Substitutions in a nanobody against the Serratia marcescens type 4 pilus major pilin

The surface that the nanobody covers on this pilin is mostly helical, with adjoining loops and a small piece of strand. The protein is the main building block of the type 4 pilus. All structures and effects on binding described here come from computer prediction, not measurement.

Target sequence: MMEAFISGFENVSVDACPKFVSQAGASFFKIVVGSREVKNTEANQDLDMATLANACISNDDGYGGRPITVYFYDK

Starting nanobody sequence: QVQLQESGGGLVQAGGSLRLSCAASGRTSGIESMAWFRQTPGKEREFVAAISLSGGRTLYADSVKGRLTISRGNAKNTVSLQMNVLKPDDTAVYYCAADERLKNNDTLYWGQGTQVTVSS

Structure prediction before any mutation:
Amino acid sequence: MMEAFISGFENVSVDACPKFVSQAGASFFKIVVGSREVKNTEANQDLDMATLANACISNDDGYGGRPITVYFYDK
Amino acid sequence: QVQLQESGGGLVQAGGSLRLSCAASGRTSGIESMAWFRQTPGKEREFVAAISLSGGRTLYADSVKGRLTISRGNAKNTVSLQMNVLKPDDTAVYYCAADERLKNNDTLYWGQGTQVTVSS
Repeated sequence: MMEAFISGFENVSVDACPKFVSQAGASFFKIVVGSREVKNTEANQDLDMATLANACISNDDGYGGRPITVYFYDK
Repeated sequence: QVQLQESGGGLVQAGGSLRLSCAASGRTSGIESMAWFRQTPGKEREFVAAISLSGGRTLYADSVKGRLTISRGNAKNTVSLQMNVLKPDDTAVYYCAADERLKNNDTLYWGQGTQVTVSS
């Protein structure tokens, strides 16, 4: 069974999140934003901008938002 | 089950303004964010703006920055989209969406849409 290589990026801002994920994540088979899986080609889930936008915004705590961690998975 | 009702669409001249509203009803306790999307015939549904209901943080598509403003409405689980300096290219069906986070699932609810038509 092939191991996945995981790249983690901490402290992604809410404003940067959708652009960073859509631009940097094109070659990865799976992407997790916070606790939400926004892409997984093994589950036939392509990156969807509606899902991504909501994942990026959903960690707001009312005081400028929580830092967002994005995980990219590569084979 | 969550129901979303959009209102405020219509016909407006270029350069004009409209204010859209969306109200969520039903089992709304799990809704964390609400958003606006739009779709023109022959194109994919396009993200417009999103807002967190708890903190009010907003996110905008580059194509609408500075012209469209999303805000939380006066009533609970209500959002509005103030649309200024409208262009013919803004003509679309505008859909409200609500994100419910239960058991780490991405569940999106969609409204039926409201037509915005901008004449030149």

Numbering is sequential along each chain, not by an antibody scheme. Substitutions are always in the binder, and each variant is built on and compared with the running best. At first this is the starting nanobody, which has no reliably predicted position on the target.

For binding to the target, Arg57His together with Leu59Gln is predicted to be detrimental. These CDR2 substitutions remove a fixed positive charge and make a hydrophobic side chain polar. Neither version docks convincingly, so contacts cannot explain the decline, and the blame cannot be divided.

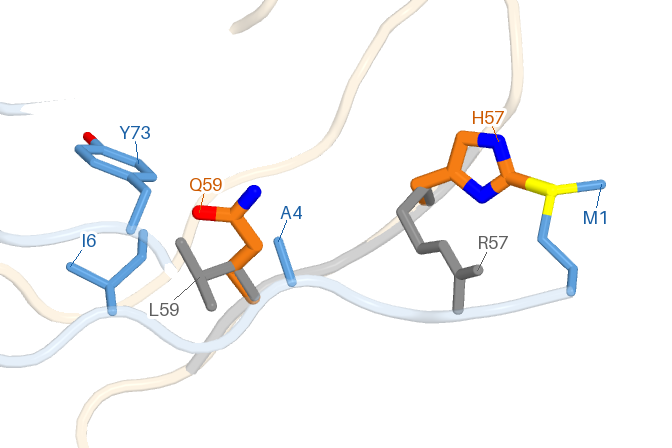
Arg57His and Leu59Gln, with the old binder laid onto the new pose near target Met1, Ala4, Ile6 and Tyr73 (old side chains gray, new ones orange, target residues blue). Dashes in these pictures mark polar contacts in a single prediction; the text counts only contacts that most of the models share.

With Arg57Leu, the binder is expected to bind less tightly. A branched hydrocarbon replaces the long, charged side chain, but the placement remains uncertain and offers no structural explanation. The starting sequence stays the running best.

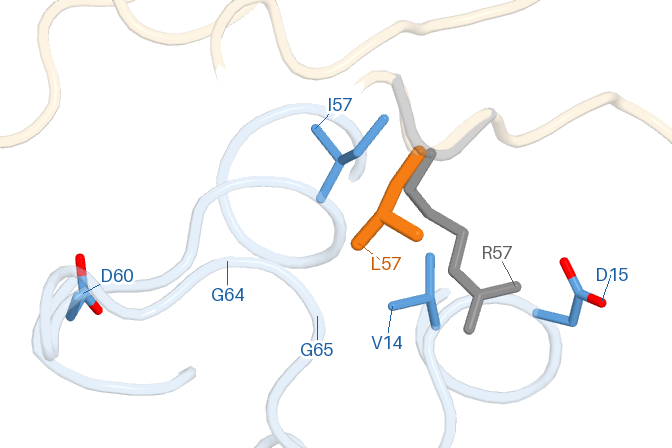
Arg57Leu with target Val14, Asp15, Ile57 and Asp60.

Summary for Ser52Asn: a predicted improvement. The binder now adopts a credible pose, in which the new CDR2 asparagine rests against target Ile57. Asparagine reaches farther than serine and can both donate and accept hydrogen bonds, which may help seat the loop at the end of the target helix. The substitution is carried forward.

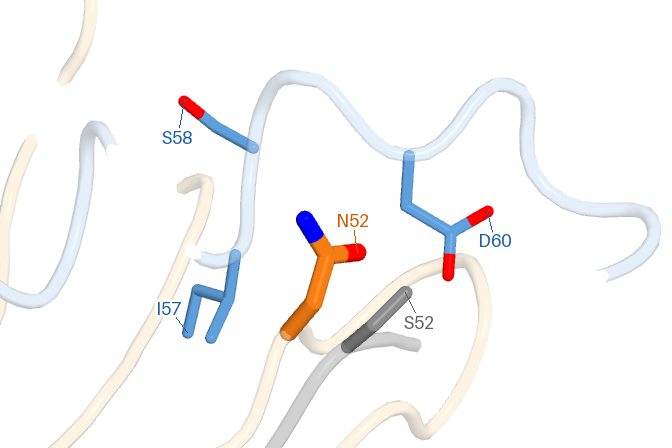
Ser52Asn with target Ile57, Ser58 and Asp60.

The predicted effect of Ala50Tyr on target engagement is a large reduction. The binder's alanine only grazes target Ala53 and Ile57, and with tyrosine the pose becomes unreliable. That light contact probably marks a tight space, with no room for an aromatic ring between the nanobody and the helix.

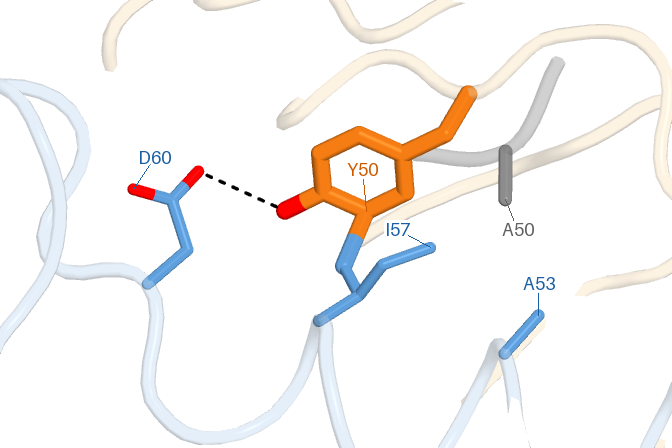
Ala50Tyr with target Ala53, Ile57 and Asp60.

For binding, Asn105Lys is predicted to be strongly beneficial. Neither side chain at this CDR3 position touches the target consistently, so the effect appears indirect. The neighbouring binder Asp106 leaves its salt bridge with target Arg36 and settles against target Thr51. Binder Arg57 gains a hydrogen bond to the backbone of target Ser58, while binder Glu32 comes close to the similarly charged target Asp60. Lysine may favor a CDR3 shape that seats the whole nanobody better. It joins Asn52 in the running best.

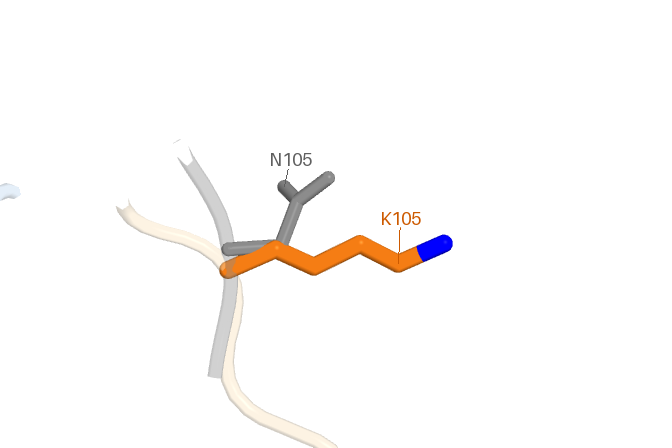
Asn105Lys, with no target residue close enough to be drawn.

With Ser54Lys, the binder is expected to bind much less tightly. The CDR2 serine hydrogen-bonds to target Asn59, whereas lysine merely lies against target Gly62. The bonds from binder Glu32 to target Asn54 and from binder Arg57 to the target backbone also disappear, and binder Asp106 returns to target Arg36. A long, charged side chain seems to unsettle a loop that a small hydroxyl suits.

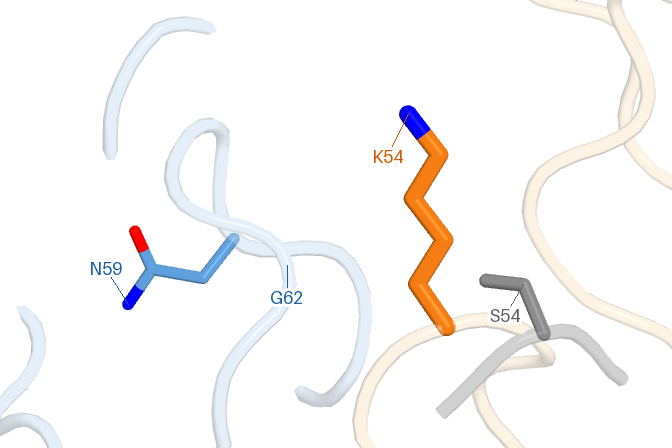
Ser54Lys with target Asn59 and Gly62.

Summary for Leu108Asn: a predicted setback. The CDR3 leucine lies against target Ala50. Asparagine keeps that contact and adds hydrogen bonds to target Asp48 and Thr51, but framework Phe47 of the binder loses touch with target Met49. Exposed hydrogen bonds must compete with water, and here they probably do not repay the lost hydrophobic packing.

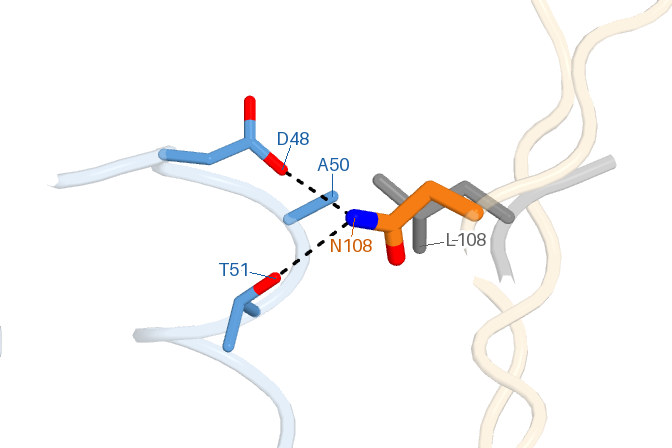
Leu108Asn with target Asp48, Ala50 and Thr51.

Predicted target engagement falls sharply with Leu59His. The binder's leucine sits among target Val14, Asp15, Pro18, Ala53 and Ile57, a largely nonpolar patch spanning two helical segments. With histidine, no dependable pose remains. A flat, polar ring is probably a poor replacement for an aliphatic side chain in this hollow.

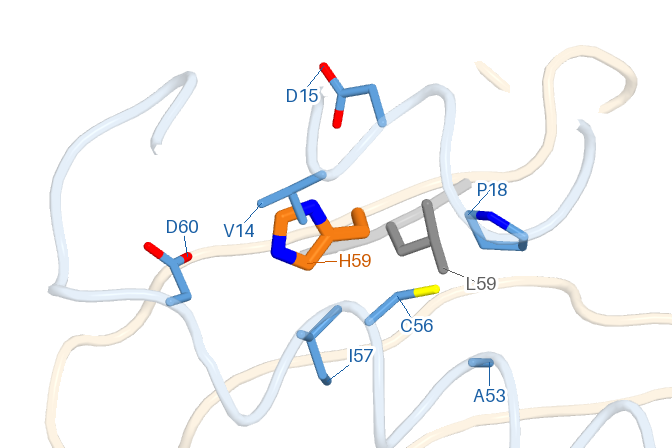
Leu59His with target Val14, Pro18, Ala53 and Ile57.

For binding, Thr58Asn is predicted to be strongly detrimental. The binder's threonine only brushes target Val14 and Ile57, and asparagine makes no lasting contact. Binder Glu32 loses its bond to target Asn54, and binder Asp106 again pairs with target Arg36. So little direct contact hardly explains the loss; the beta-branched threonine may support the strand that carries binder Leu59.

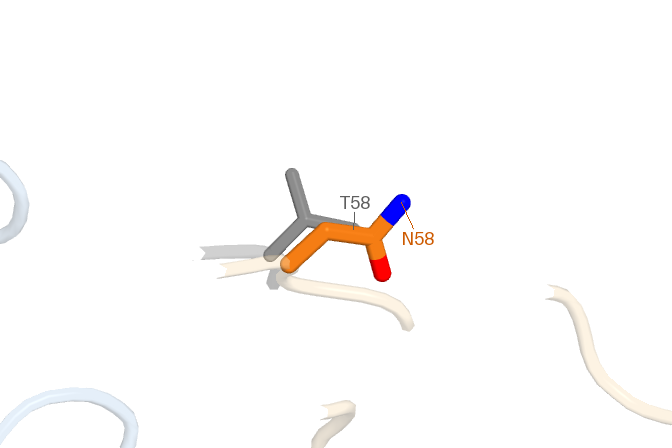
Thr58Asn, with no target residue near enough to be shown.

With Arg101Asn, the binder is expected to bind far less tightly. The CDR3 arginine lies against target Arg36 despite their shared charge, while the shorter asparagine scarcely reaches it. Binder Arg57 also loses its backbone hydrogen bond. The packing apparently matters more than the repulsion, plausibly because flat guanidinium groups can stack.

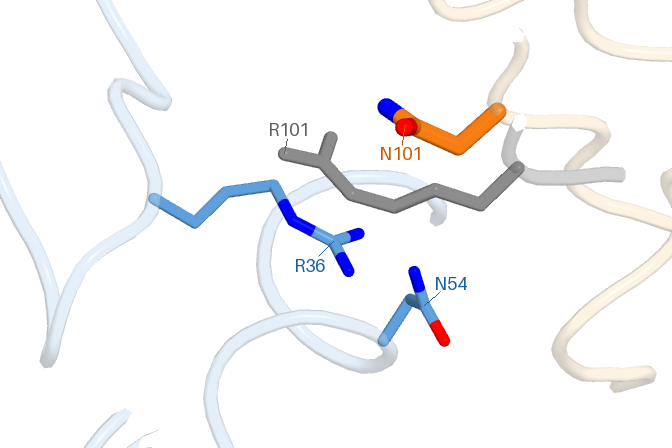
Arg101Asn with target Arg36 and Asn54.

Summary for Arg57Tyr with Asp99Leu: a predicted setback. Binder Arg57 touches target Val14 and Ile57 and bonds to the Ser58 backbone; tyrosine gives these up to lie on the target's Gly64 and Gly65. Leucine at binder position 99 touches target Asn54 as aspartate does, but binder Asp106 loses its contacts with target Thr51 and Asn54. Either substitution, or both, could be responsible.

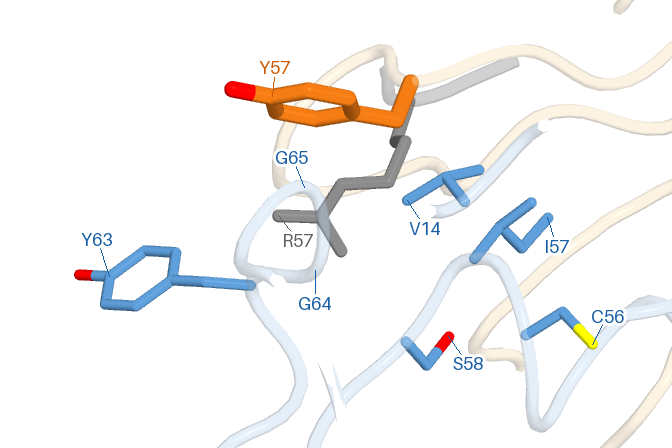
Arg57Tyr with target Val14, Ile57, Gly64 and Gly65.

The predicted effect of Glu32Gln on target engagement is a steep drop. The CDR1 glutamate forms a salt bridge with target Arg36 and a hydrogen bond with target Asn54, although it sits near target Asp60. Glutamine offers just a hydrogen bond to Arg36. Binder Asp106 leaves target Thr51 and Asn54 to pair with that arginine, and binder Arg57 loses its backbone bond. Since the two side chains are so alike in shape, the negative charge is probably what counts.

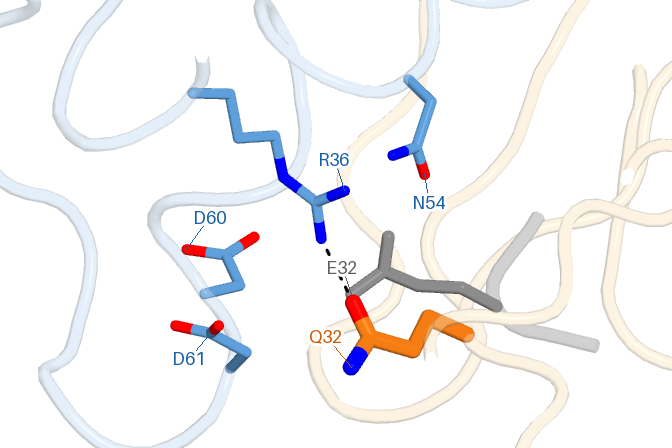
Glu32Gln with target Arg36, Asn54 and Asp60.

For binding, Asp106Asn is predicted to be highly unfavorable. The aspartate touches target Thr51 and hydrogen-bonds to target Asn54, whereas asparagine rests on and bonds to target Arg36. Binder Asp99 also pairs with Arg36, and binder Glu32 loses its bond to Asn54. Removing the charge seems to rearrange the polar network around CDR3.

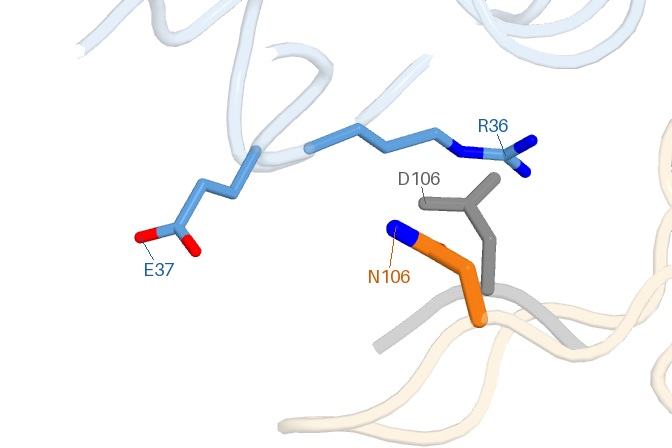
Asp106Asn, with the old binder laid onto the new pose near target Arg36 and Glu37.

With Arg101Gln, the binder is expected to bind much more weakly. Glutamine keeps contact with target Arg36, adds a hydrogen bond to it and removes the repulsion, yet binder Arg57 again loses its bond to the target backbone. The local contacts do not account for the result. Both amides may simply offer too little flat surface to the target's arginine.

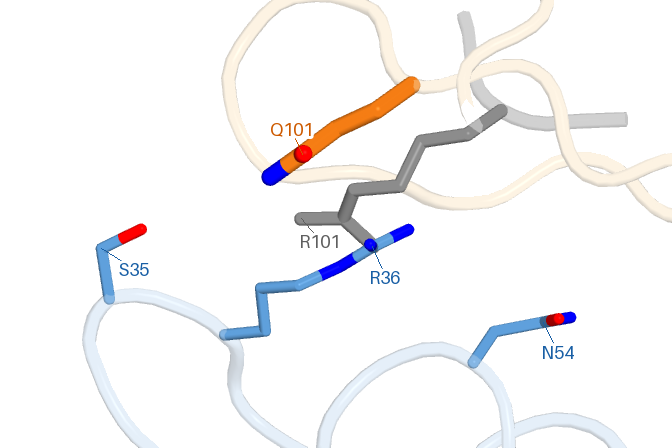
Arg101Gln with target Ser35, Arg36 and Asn54.

Summary for Leu59Lys: a major predicted setback. Leucine's packing among target Val14, Pro18, Ala53 and Ile57 gives way to an uncertain pose, as it does with histidine. Although target Asp15 borders the patch, burying a charged amine here is likely too costly.

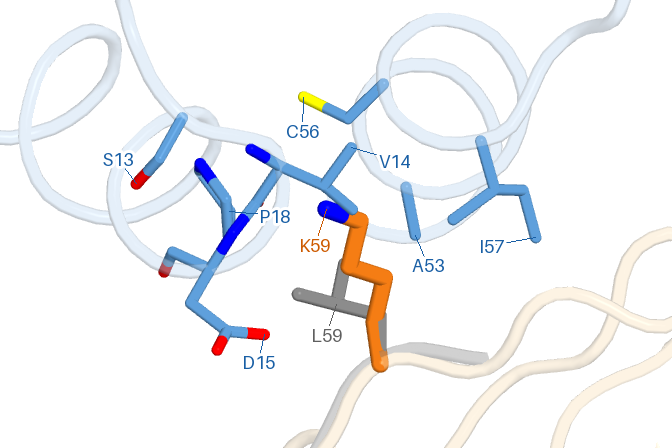
Leu59Lys, with the variant laid onto the earlier design's pose near target Val14, Asp15, Pro18, Ala53 and Ile57.

Predicted target engagement is greatly reduced with Asp106Thr. Aspartate's contacts with target Thr51 and Asn54 are replaced by no trustworthy pose at all. Together with the asparagine result, this suggests that being small and polar is not enough at this position.

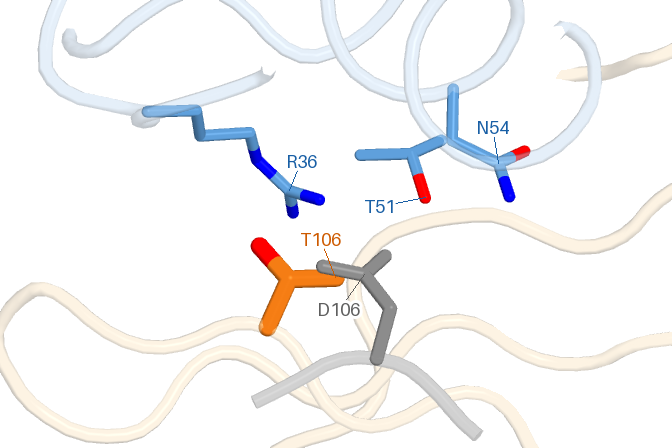
Asp106Thr with target Arg36, Thr51 and Asn54.

For binding, Arg57Val together with Arg101Tyr is predicted to be beneficial. Valine gives up the bond to the target Ser58 backbone but keeps contact with target Val14 and Ile57 and adds Gly64. Tyrosine lies against target Arg36 without repelling it, and its ring could support a cation–pi interaction. Binder Asn52 trades a bond to the target Ile57 backbone for one to Ser58, while binder Glu32 gains contact with Ser58 and is no longer close to target Asp60. Neither substitution is tested alone, so the credit belongs to the pair, and both are carried forward.

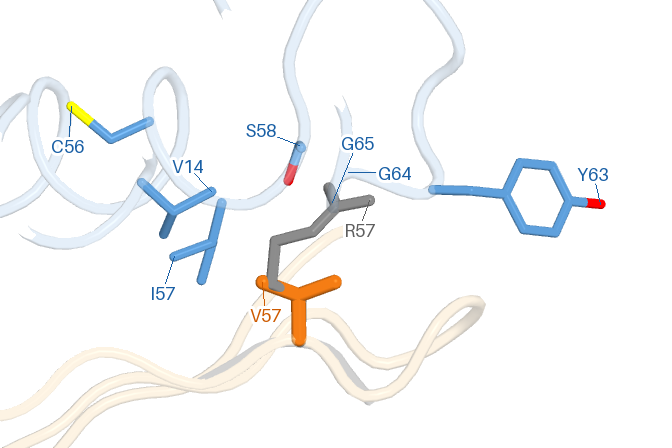
Arg57Val with target Val14, Ile57, Ser58 and Gly64.

With Asp106Leu, the binder is expected to bind far less tightly. Leucine touches target Thr51 just as aspartate does, but binder Leu108 loses that residue, and binder Glu32 and Asn52 lose their contacts with target Ser58. The carboxylate may help position the loop in a way that a hydrocarbon of similar size cannot.

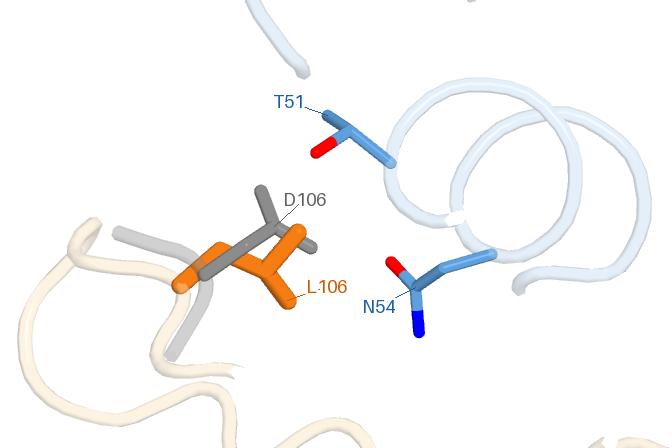
Asp106Leu with target Thr51 and Asn54.

Summary for Ile51Phe with Asp106Trp: a large predicted setback. At binder position 51, either side chain only skims target Ile57. Tryptophan lies on target Arg36 instead of Thr51, binder Asp99 pairs with that arginine, and binder Glu32 loses its contacts with target Arg36, Asn54 and Ser58. The effects cannot be separated, though the result fits the other replacements of Asp106.

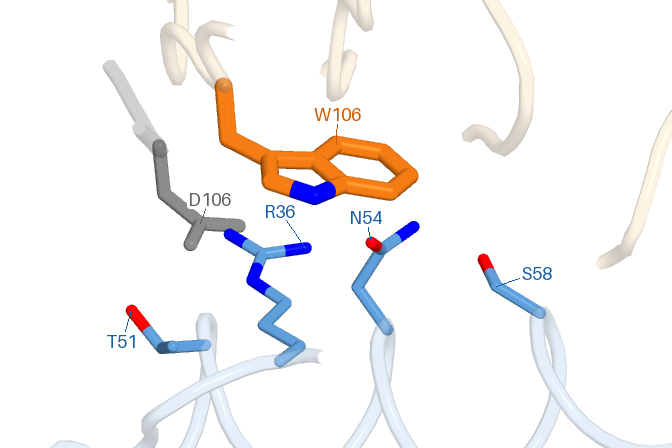
Asp106Trp with target Arg36, Thr51, Asn54 and Ser58.

The best design overall carries Ser52Asn, Arg57Val, Arg101Tyr and Asn105Lys. Its interface is confidently modelled, and its predicted binding is far better than that of the starting nanobody.

Final nanobody sequence: QVQLQESGGGLVQAGGSLRLSCAASGRTSGIESMAWFRQTPGKEREFVAAINLSGGVTLYADSVKGRLTISRGNAKNTVSLQMNVLKPDDTAVYYCAADEYLKNKDTLYWGQGTQVTVSS

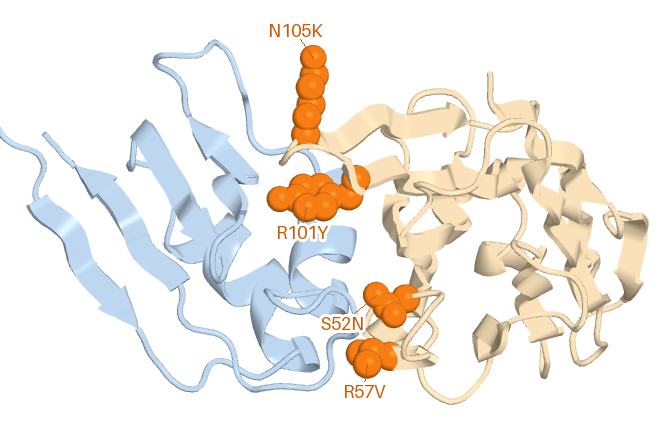
The whole final complex, with the target pale blue, the binder pale orange and the side chains that differ from the start as orange spheres.

The predictions favor a binder that covers the target's nonpolar helical face with closely fitting hydrophobic side chains. Binder Leu59 fills the patch of target Val14, Pro18, Ala53 and Ile57, with Val57 alongside and a small Ala50 leaving room. Binder Phe37, Phe47, Leu108 and Trp110 together cover target Met49 through Ala53. At the edge, binder Asp62 pairs with target Lys19, though no variant tests this.

On the polar side, the predictions favor an acid at binder position 32 to engage target Arg36 and Asn54, and a broad, flat side chain at 101 against Arg36, here tyrosine alongside Val57. They also favor Asn52 and a small Ser54 near the target loop after Ser58, along with Thr58, Lys105 and Asp106 in apparently supporting roles. They disfavor polar side chains at binder positions 59 and 108, bulk at 50, lysine at 54, amides at 101 and every tested replacement of Asp106. New hydrogen bonds and salt bridges deserve caution: whenever a CDR3 aspartate gains a salt bridge to target Arg36, contacts elsewhere are lost and predicted binding falls.